# Fitting a nanobody to the strand and helix of SUMO

The surface this nanobody covers is formed by a β-strand and the neighbouring α-helix of the small ubiquitin-related modifier (SUMO) from Digenea. It mixes hydrophobic side chains with charged ones, many of them lysine and arginine.

Target sequence: MADSANKEAPSEHINIKVQGQEGSIIHFKIRKNTPLRKLMLAYCERLGLKQPSVRFIFDGNSVHETDTPASLEMEENDTIEVFQTQTGGL

Starting nanobody: EVQLVESGGGVVQPGGSLRLSCAASGFVFYIQIEYWYRQAAGIERELIASIIDEEISAYVDSVKGRFTISRDNSENTMYLQMNSLRAEDTGLYYCAALVGRSPYGFELYWGQGTLVTVSS

In silico complex, binder last:
Amino acid sequence: MADSANKEAPSEHINIKVQGQEGSIIHFKIRKNTPLRKLMLAYCERLGLKQPSVRFIFDGNSVHETDTPASLEMEENDTIEVFQTQTGGL
Amino acid sequence: EVQLVESGGGVVQPGGSLRLSCAASGFVFYIQIEYWYRQAAGIERELIASIIDEEISAYVDSVKGRFTISRDNSENTMYLQMNSLRAEDTGLYYCAALVGRSPYGFELYWGQGTLVTVSS
Repeated sequence: MADSANKEAPSEHINIKVQGQEGSIIHFKIRKNTPLRKLMLAYCERLGLKQPSVRFIFDGNSVHETDTPASLEMEENDTIEVFQTQTGGL
Repeated sequence: EVQLVESGGGVVQPGGSLRLSCAASGFVFYIQIEYWYRQAAGIERELIASIIDEEISAYVDSVKGRFTISRDNSENTMYLQMNSLRAEDTGLYYCAALVGRSPYGFELYWGQGTLVTVSS
């Protein structure tokens, strides 16, 4: 008998919204155990943002790179808010 | 030199489906992010979907639920499955990739586009 397949069910994806301060929404489809670092990368690259200049907030708390949708207990269509931090002056 | 070639465009009726492909060649080993853009006549080019590997994808509101971006790592090919097509989806579809080829970091490469026409 071969070992059981290591395959996990595809239903482990959820849809998450990421909302900027201007109200724009990007829809992410992500596995529940994927580090949110990848979401932050994809978002920042899409918008030309530098990662240290932004904060990602879920349910009032900062999102860390090692967090996952599962670790934050996120549900379908939950929203992560993005705020730009001031990183220099005029 | 990195080259991206789109294919799969064509003419389709409203409500129909198409699958676009973006084959990458001549590149180094590391693609960080891949993208699909589209441009309709008289409209600015719009980023509609992106993907990192096979783990995470992102979509704008206008295509969410109808379009699916995916990647086949063994073929170095990205896909865009387009379902429930509408007349407003008509346009040139471009793929792009952020590729690690330079000792100085990543560079963005573009395909030349494939035309999608949704009309009855």

All structures and changes in binding described here come from calculation, and none has been measured. Residues are numbered sequentially along each chain, without a special antibody scheme. Every replacement is made in the binder, and each mutant is compared with the template, the best design up to that point.

## Mutant 1

Q: What happens when A58->M puts a long, flexible side chain into CDR2?

A: The replacement is predicted to be damaging. Neither the starting nanobody nor the mutant can be placed reliably on the target, so no contacts explain the result. The starting design remains the template.

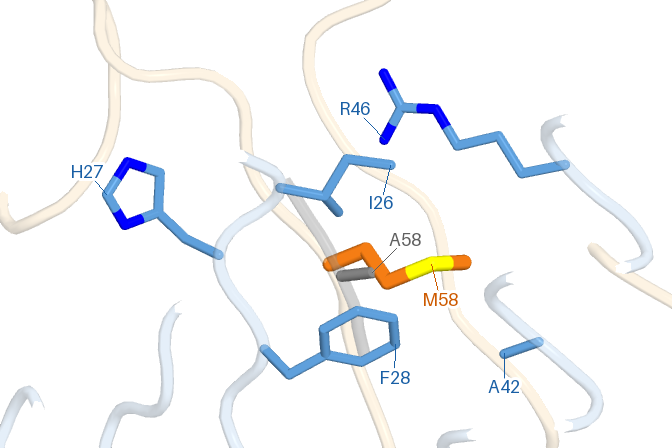
A58->M is shown with target I26, H27, F28, A42 and R46, with the old side chain gray, the new one orange and the target's residues blue. Here and below, any dashes link polar atoms that lie close in one sampled model; the text goes by what most predictions agree on, which may be fewer bonds.

## Mutant 2

Q: How does Y59->F, which removes a hydroxyl from an aromatic ring in CDR2, fare?

A: It is disfavored by the calculation. The binder's position is uncertain with either ring, which leaves the role of the hydroxyl unknown. Y59 stays.

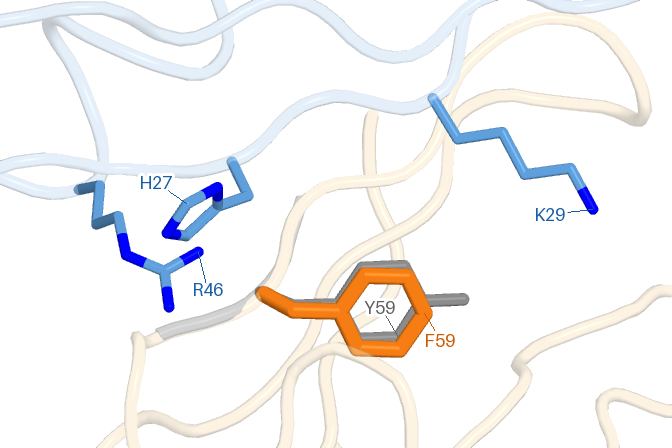
Y59->F is shown with target H27, K29 and R46.

## Mutant 3

Q: What does a negative charge in CDR2, introduced by A58->D, do?

A: It is computed to be unfavorable, and alanine is kept. An acid might seem a natural partner for this lysine- and arginine-bearing surface, but no dependable binding arrangement emerges.

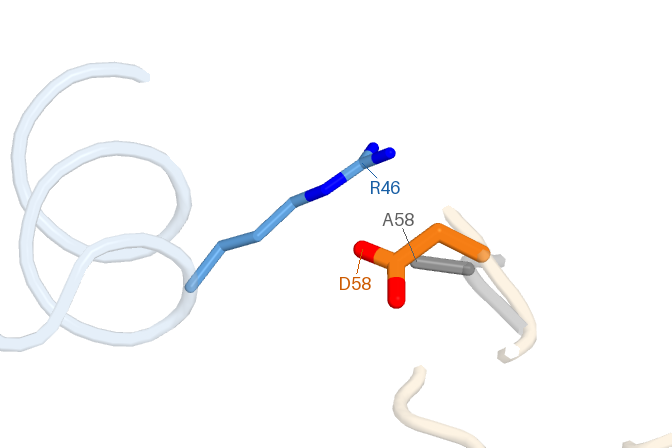
A58->D is shown with target R46, with the old binder laid onto the new pose.

## Mutant 4

Q: In CDR1, I33->L moves the branch point of a hydrophobic side chain. What follows?

A: The calculation disfavors the change. The two residues differ mainly in shape, but without a trustworthy model of either complex the cause stays open. I33 is retained.

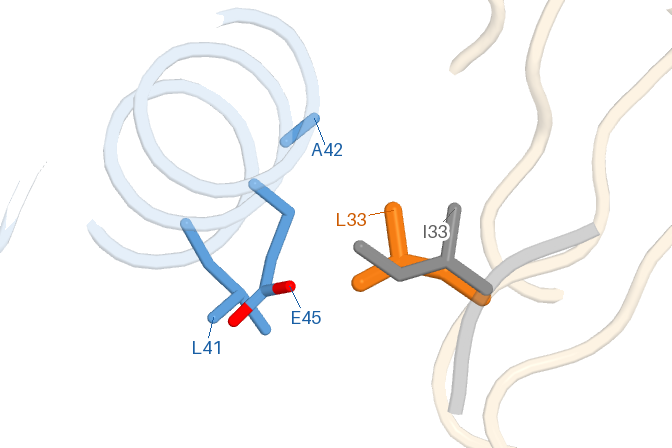
I33->L is shown with target L41, A42 and E45.

## Mutant 5

Q: What if Y59->R exchanges the CDR2 ring for a long, positively charged side chain?

A: Arginine is predicted to be damaging and is dropped. The binder still has no settled position, so the loss cannot be traced to a particular contact.

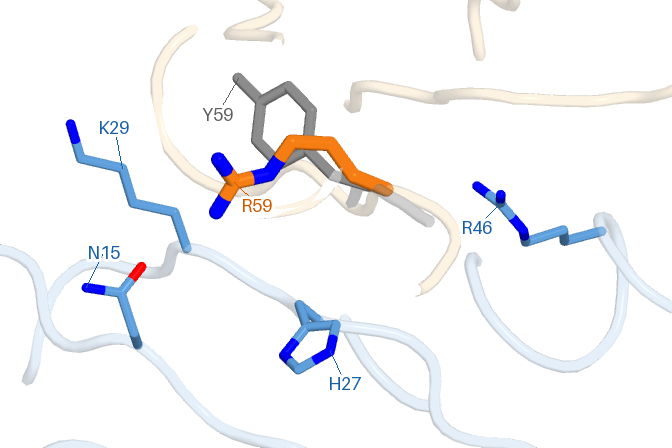
Y59->R is shown with target N15, H27, K29 and R46.

## Mutant 6

Q: How does a neutral polar group in CDR2, from A58->N, compare with alanine?

A: It is computed to be unfavorable. As with methionine and aspartate, the complex is too uncertain to interpret, and the template is unchanged.

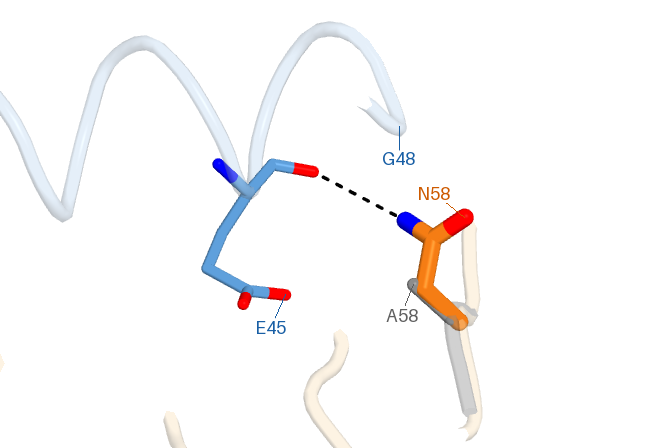
A58->N is shown with target E45 and G48, with the old binder laid onto the new pose.

## Mutant 7

Q: Q32->G removes a side chain from CDR1. What is the effect?

A: This mutant is disfavored by the calculation and set aside. Glycine generally makes a loop more flexible, but neither model is firm enough to show whether that matters here.

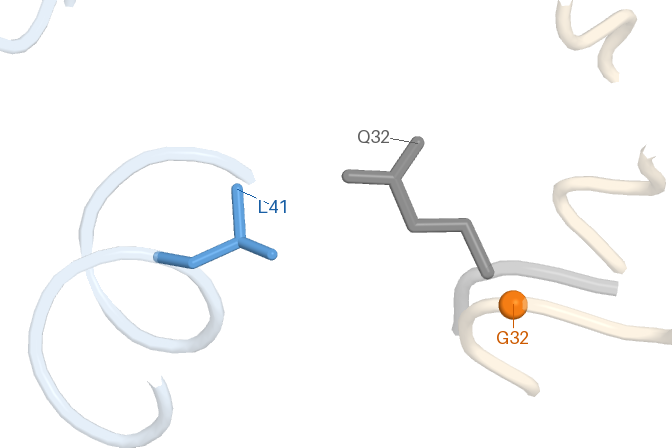
Q32->G is shown with target L41.

## Mutant 8

Q: What comes of Y35->N, which trades a large ring at the end of CDR1 for a small amide?

A: The replacement is predicted to be advantageous, and this mutant becomes the template. The binder can now be placed on the target, although its N35 makes no consistent contact there. The benefit is therefore probably indirect: removing the ring may let the neighbouring loops settle against the surface.

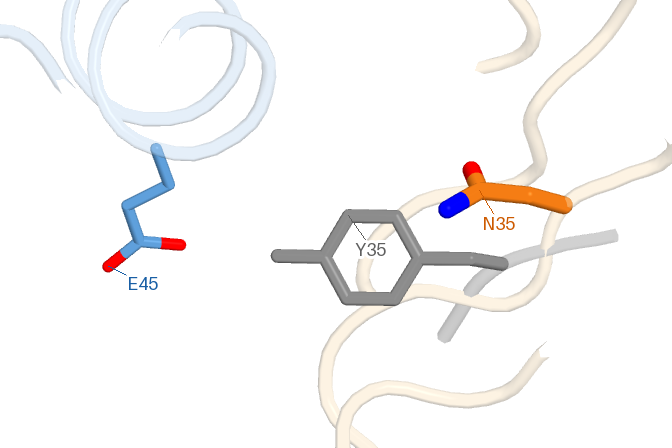
Y35->N is shown with target E45.

## Mutant 9

Q: How does CDR2 respond when I56->F introduces an aromatic ring?

A: The modelled interface deteriorates sharply. In the template, I56 nestles among target F28 and I30 on the strand and K38 and L39 on the helix. With phenylalanine, the binder loses its defined position, which suggests that the ring does not fit the groove between them. Isoleucine stays.

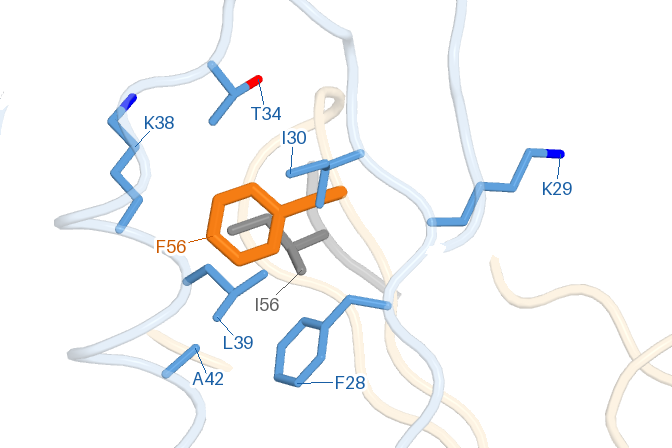
I56->F is shown with target F28, K29, I30, T34, K38, L39 and A42.

## Mutant 10

Q: What does A58->M in CDR2 do now that the template carries N35?

A: It is again predicted to be damaging. The methyl group of A58 rests against target F28, whereas the methionine mutant cannot be placed reliably. This template apparently does not accommodate the longer chain, and alanine is kept.

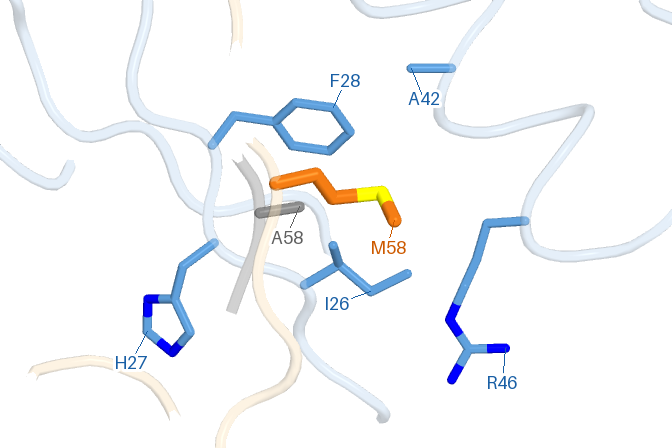
A58->M is shown with target I26, H27, F28, A42 and R46.

## Mutant 11

Q: S57->E gives CDR2 a longer, acidic side chain. How does the design fare?

A: The modelled interface improves greatly. Binder residue 57 keeps its main-chain hydrogen bond to the backbone of target K29, and glutamate also lies against that lysine. Elsewhere, binder I33 loses contact with target E45.

The added packing plausibly steadies the pairing of the two backbones. Opposite charges may help too, although no salt bridge is seen. E57 joins N35 in the template.

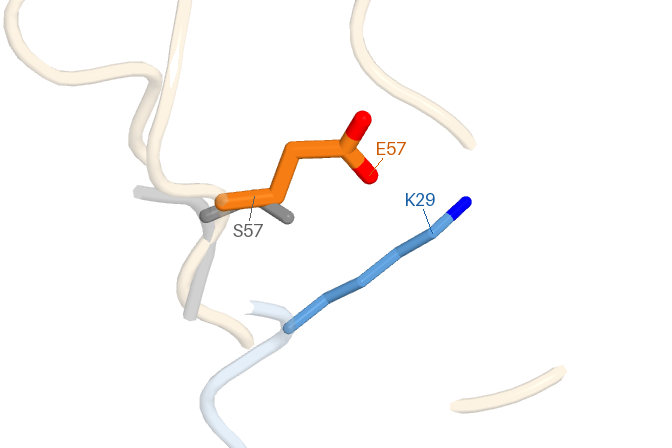
S57->E is shown with target K29.

## Mutant 12

Q: What is the result of E55->Y, an aromatic residue in place of an acid in CDR2?

A: It is computed to be strongly unfavorable. Binder E55 forms a salt bridge with target K38, which tyrosine replaces with a hydrogen bond while leaning on target T34. Binder I52 and I56 also gain contacts with target A42 and T34, respectively. The charge pair seems to be worth more than all this packing, and E55 stays.

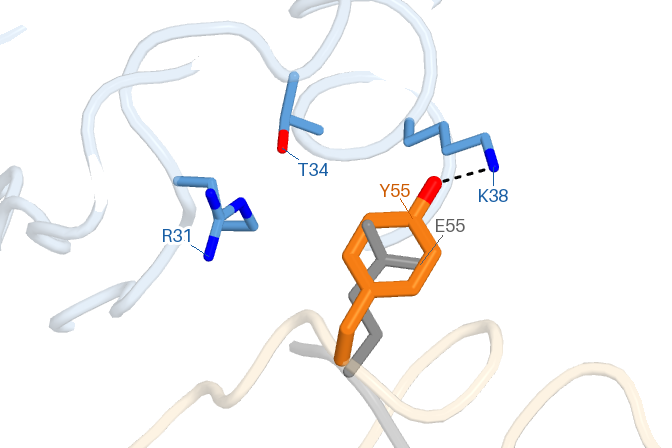
E55->Y is shown with target R31, T34 and K38.

## Mutant 13

Q: What happens when I56->P places a cyclic residue in CDR2?

A: Proline is predicted to be severely damaging and is not kept. Isoleucine sits against target F28, I30 and K38, but the mutant has no dependable place on the target. Proline probably fills the groove poorly, and it may distort the backbone next to the hydrogen bond between binder E57 and target K29.

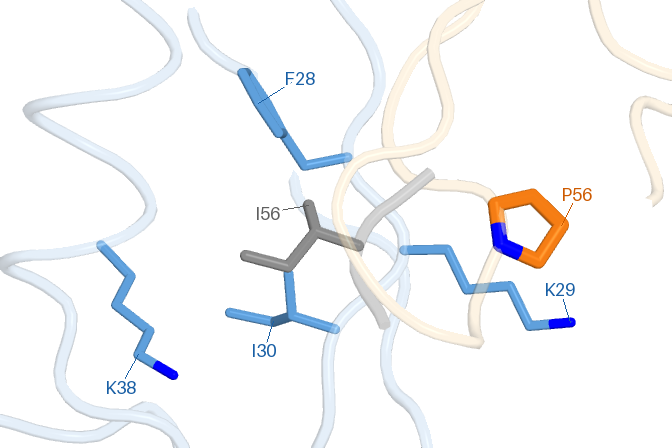
I56->P is shown with target F28, K29, I30 and K38, with the mutant laid onto the earlier design's pose.

## Mutant 14

Q: A58->T adds a branch and a hydroxyl in CDR2. What does the calculation make of it?

A: It strongly disfavors the replacement. Threonine still touches target F28 and forms a hydrogen bond to target R46, but binder S50 loses its own bond to that arginine. The new hydroxyl may compete with a better-placed partner, or the branch may sit awkwardly beside the ring. A58 remains.

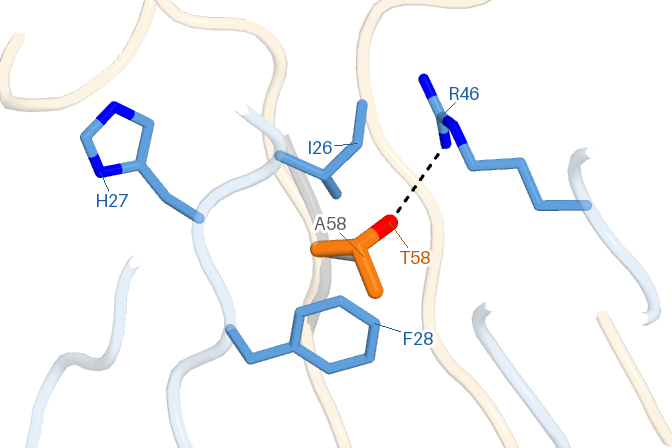
A58->T is shown with target I26, H27, F28 and R46.

## Mutant 15

Q: What does shrinking the CDR2 tyrosine to an amide, Y59->N, do?

A: The modelled interface deteriorates markedly. The main-chain hydrogen bond to target H27 survives, but binder E57 no longer lies against target K29. New contacts from binder I33 to target E45 and from binder I52 to target A42 do not compensate.

Since phenylalanine and arginine are also disfavored here, albeit in the starting design, the whole tyrosine side chain may help to hold this segment in shape. It is retained.

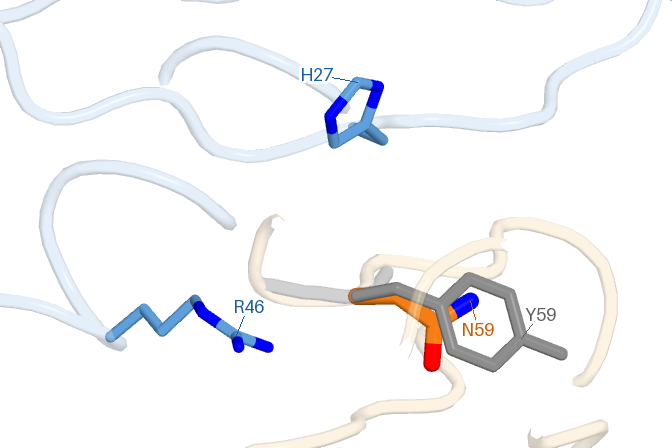
Y59->N is shown with target H27 and R46.

## Mutant 16

Q: How does I56->T, a smaller and more polar branched residue in CDR2, compare?

A: It is computed to be highly unfavorable. Of isoleucine's target partners F28, I30 and K38, threonine keeps only I30. The salt bridge from binder E55 to target K38 also disappears, though binder D53 now touches that lysine and binder I52 reaches target A42. A hydroxyl is probably costly to bury in this hydrophobic groove. The template stands.

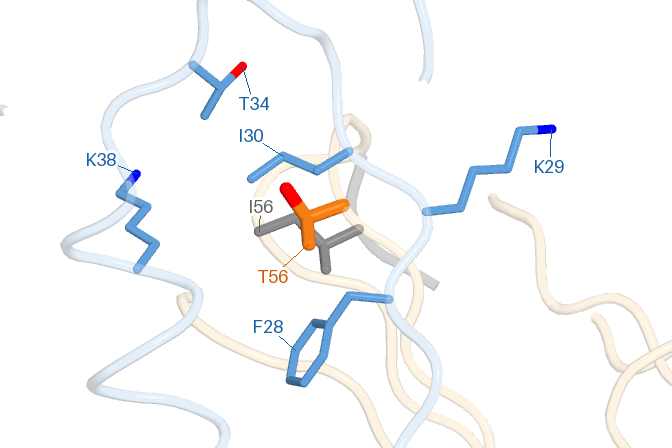
I56->T is shown with target F28, K29, I30, T34 and K38.

## Mutant 17

Q: What follows when S50->D puts an acid at the start of CDR2?

A: The change is predicted to be damaging. Serine's hydrogen bond to target R46 becomes a salt bridge, so the contacts alone do not explain the loss. Stripping water from a carboxylate in this spot may cost more than the charge pair returns. S50 stays.

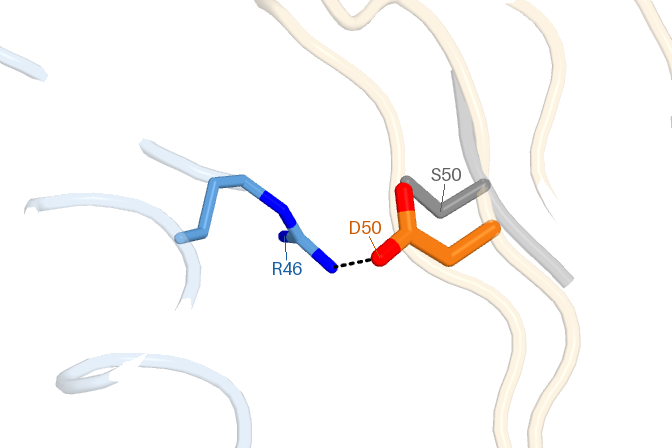
S50->D is shown with target R46.

## Mutant 18

Q: I56->V shortens the CDR2 side chain by one carbon. What is the effect?

A: The calculation favors it, and V56 enters the template. Valine stays against target F28 and I30 but gives up target K38, which binder I52 now touches. In CDR1, Q32 and I33 gain contacts with target L41 and A42, respectively.

A smaller residue in the groove may let the binder sit closer to the helix. Threonine has almost the same shape as valine, so the contrast between them suggests that this position must also be nonpolar.

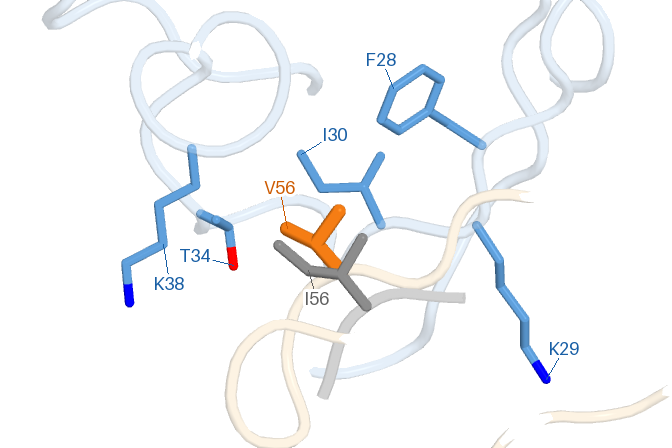
I56->V is shown with target F28, K29, I30, T34 and K38.

## Mutant 19

Q: How does A58->M behave with V56 and E57 beside it in CDR2?

A: It is predicted to be tolerated, with essentially no net change. Methionine keeps the contact with target F28 and extends to target I26, A42 and R46. Binder E55 and V60 also gain packing against target K38 and R46, respectively.

The added contacts may be offset by the cost of confining a flexible chain, and alanine stays. The same replacement is disfavored in earlier templates, so its effect appears to depend on the surrounding sequence.

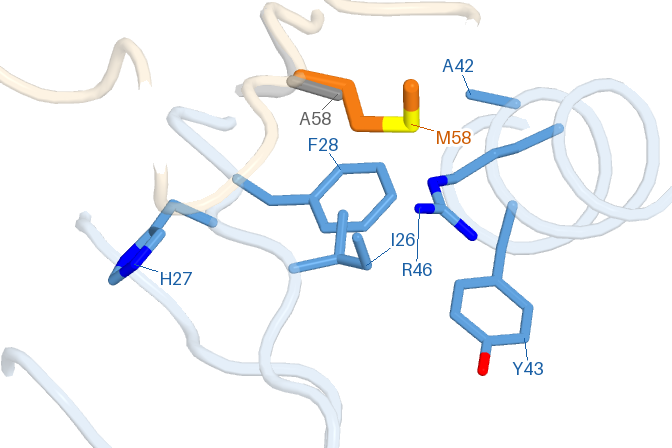
A58->M is shown with target I26, H27, F28, A42, Y43 and R46.

## The resulting design

The best design is mutant 18, which carries Y35->N + I56->V + S57->E. The calculation strongly favors it over the starting nanobody and places it on the target with confidence.

Final sequence: EVQLVESGGGVVQPGGSLRLSCAASGFVFYIQIENWYRQAAGIERELIASIIDEEVEAYVDSVKGRFTISRDNSENTMYLQMNSLRAEDTGLYYCAALVGRSPYGFELYWGQGTLVTVSS

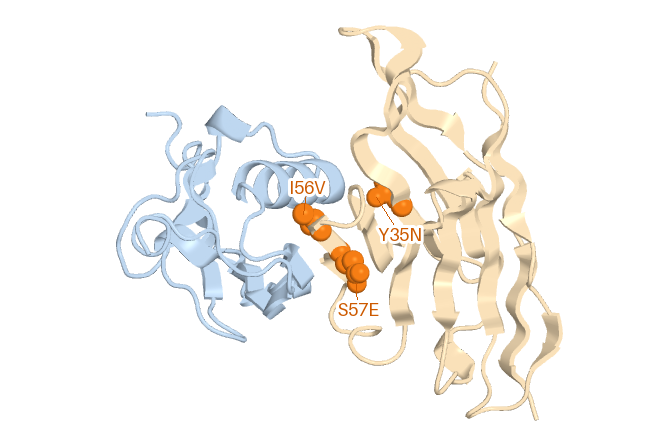
The whole final complex is shown with the target pale blue, the binder pale orange and the side chains that differ from the start as orange spheres.

## What this target wants from a binder

The predictions favor a CDR2 that runs along the target's strand, with the backbones of binder E55, E57 and Y59 hydrogen-bonded to those of target R31, K29 and H27. Between these residues, binder V56 meets target F28 and I30, and binder A58 meets target F28. Position 56 is best served by a compact aliphatic side chain, with valine ahead of isoleucine, while phenylalanine, proline and threonine are strongly disfavored. At position 58, nothing tried surpasses alanine: polar residues are unfavorable, and methionine is neutral at best.

Around this core, the calculation prefers glutamate at binder positions 55 and 57, next to target K38 and K29, and tyrosine at 59. Opposite target R46 it prefers the binder's neutral S50 to aspartate, so charge matching has to be judged site by site. At binder position 35 it favors asparagine over tyrosine, apparently indirectly.

In the final model, binder Q32, I33, I52 and framework L47 also rest on the helix, and binder D53 forms a salt bridge with target K38. Framework D61 and K64 hydrogen-bond to target H27 and N15, respectively, though most of these supporting positions are untested.

Above all, the predictions favor preserving the small hydrophobic core and the polar contacts that flank it. A new contact is expected to be a poor trade when it costs the salt bridge from binder E55, the packing of binder E57 or the hydrogen bond from binder S50.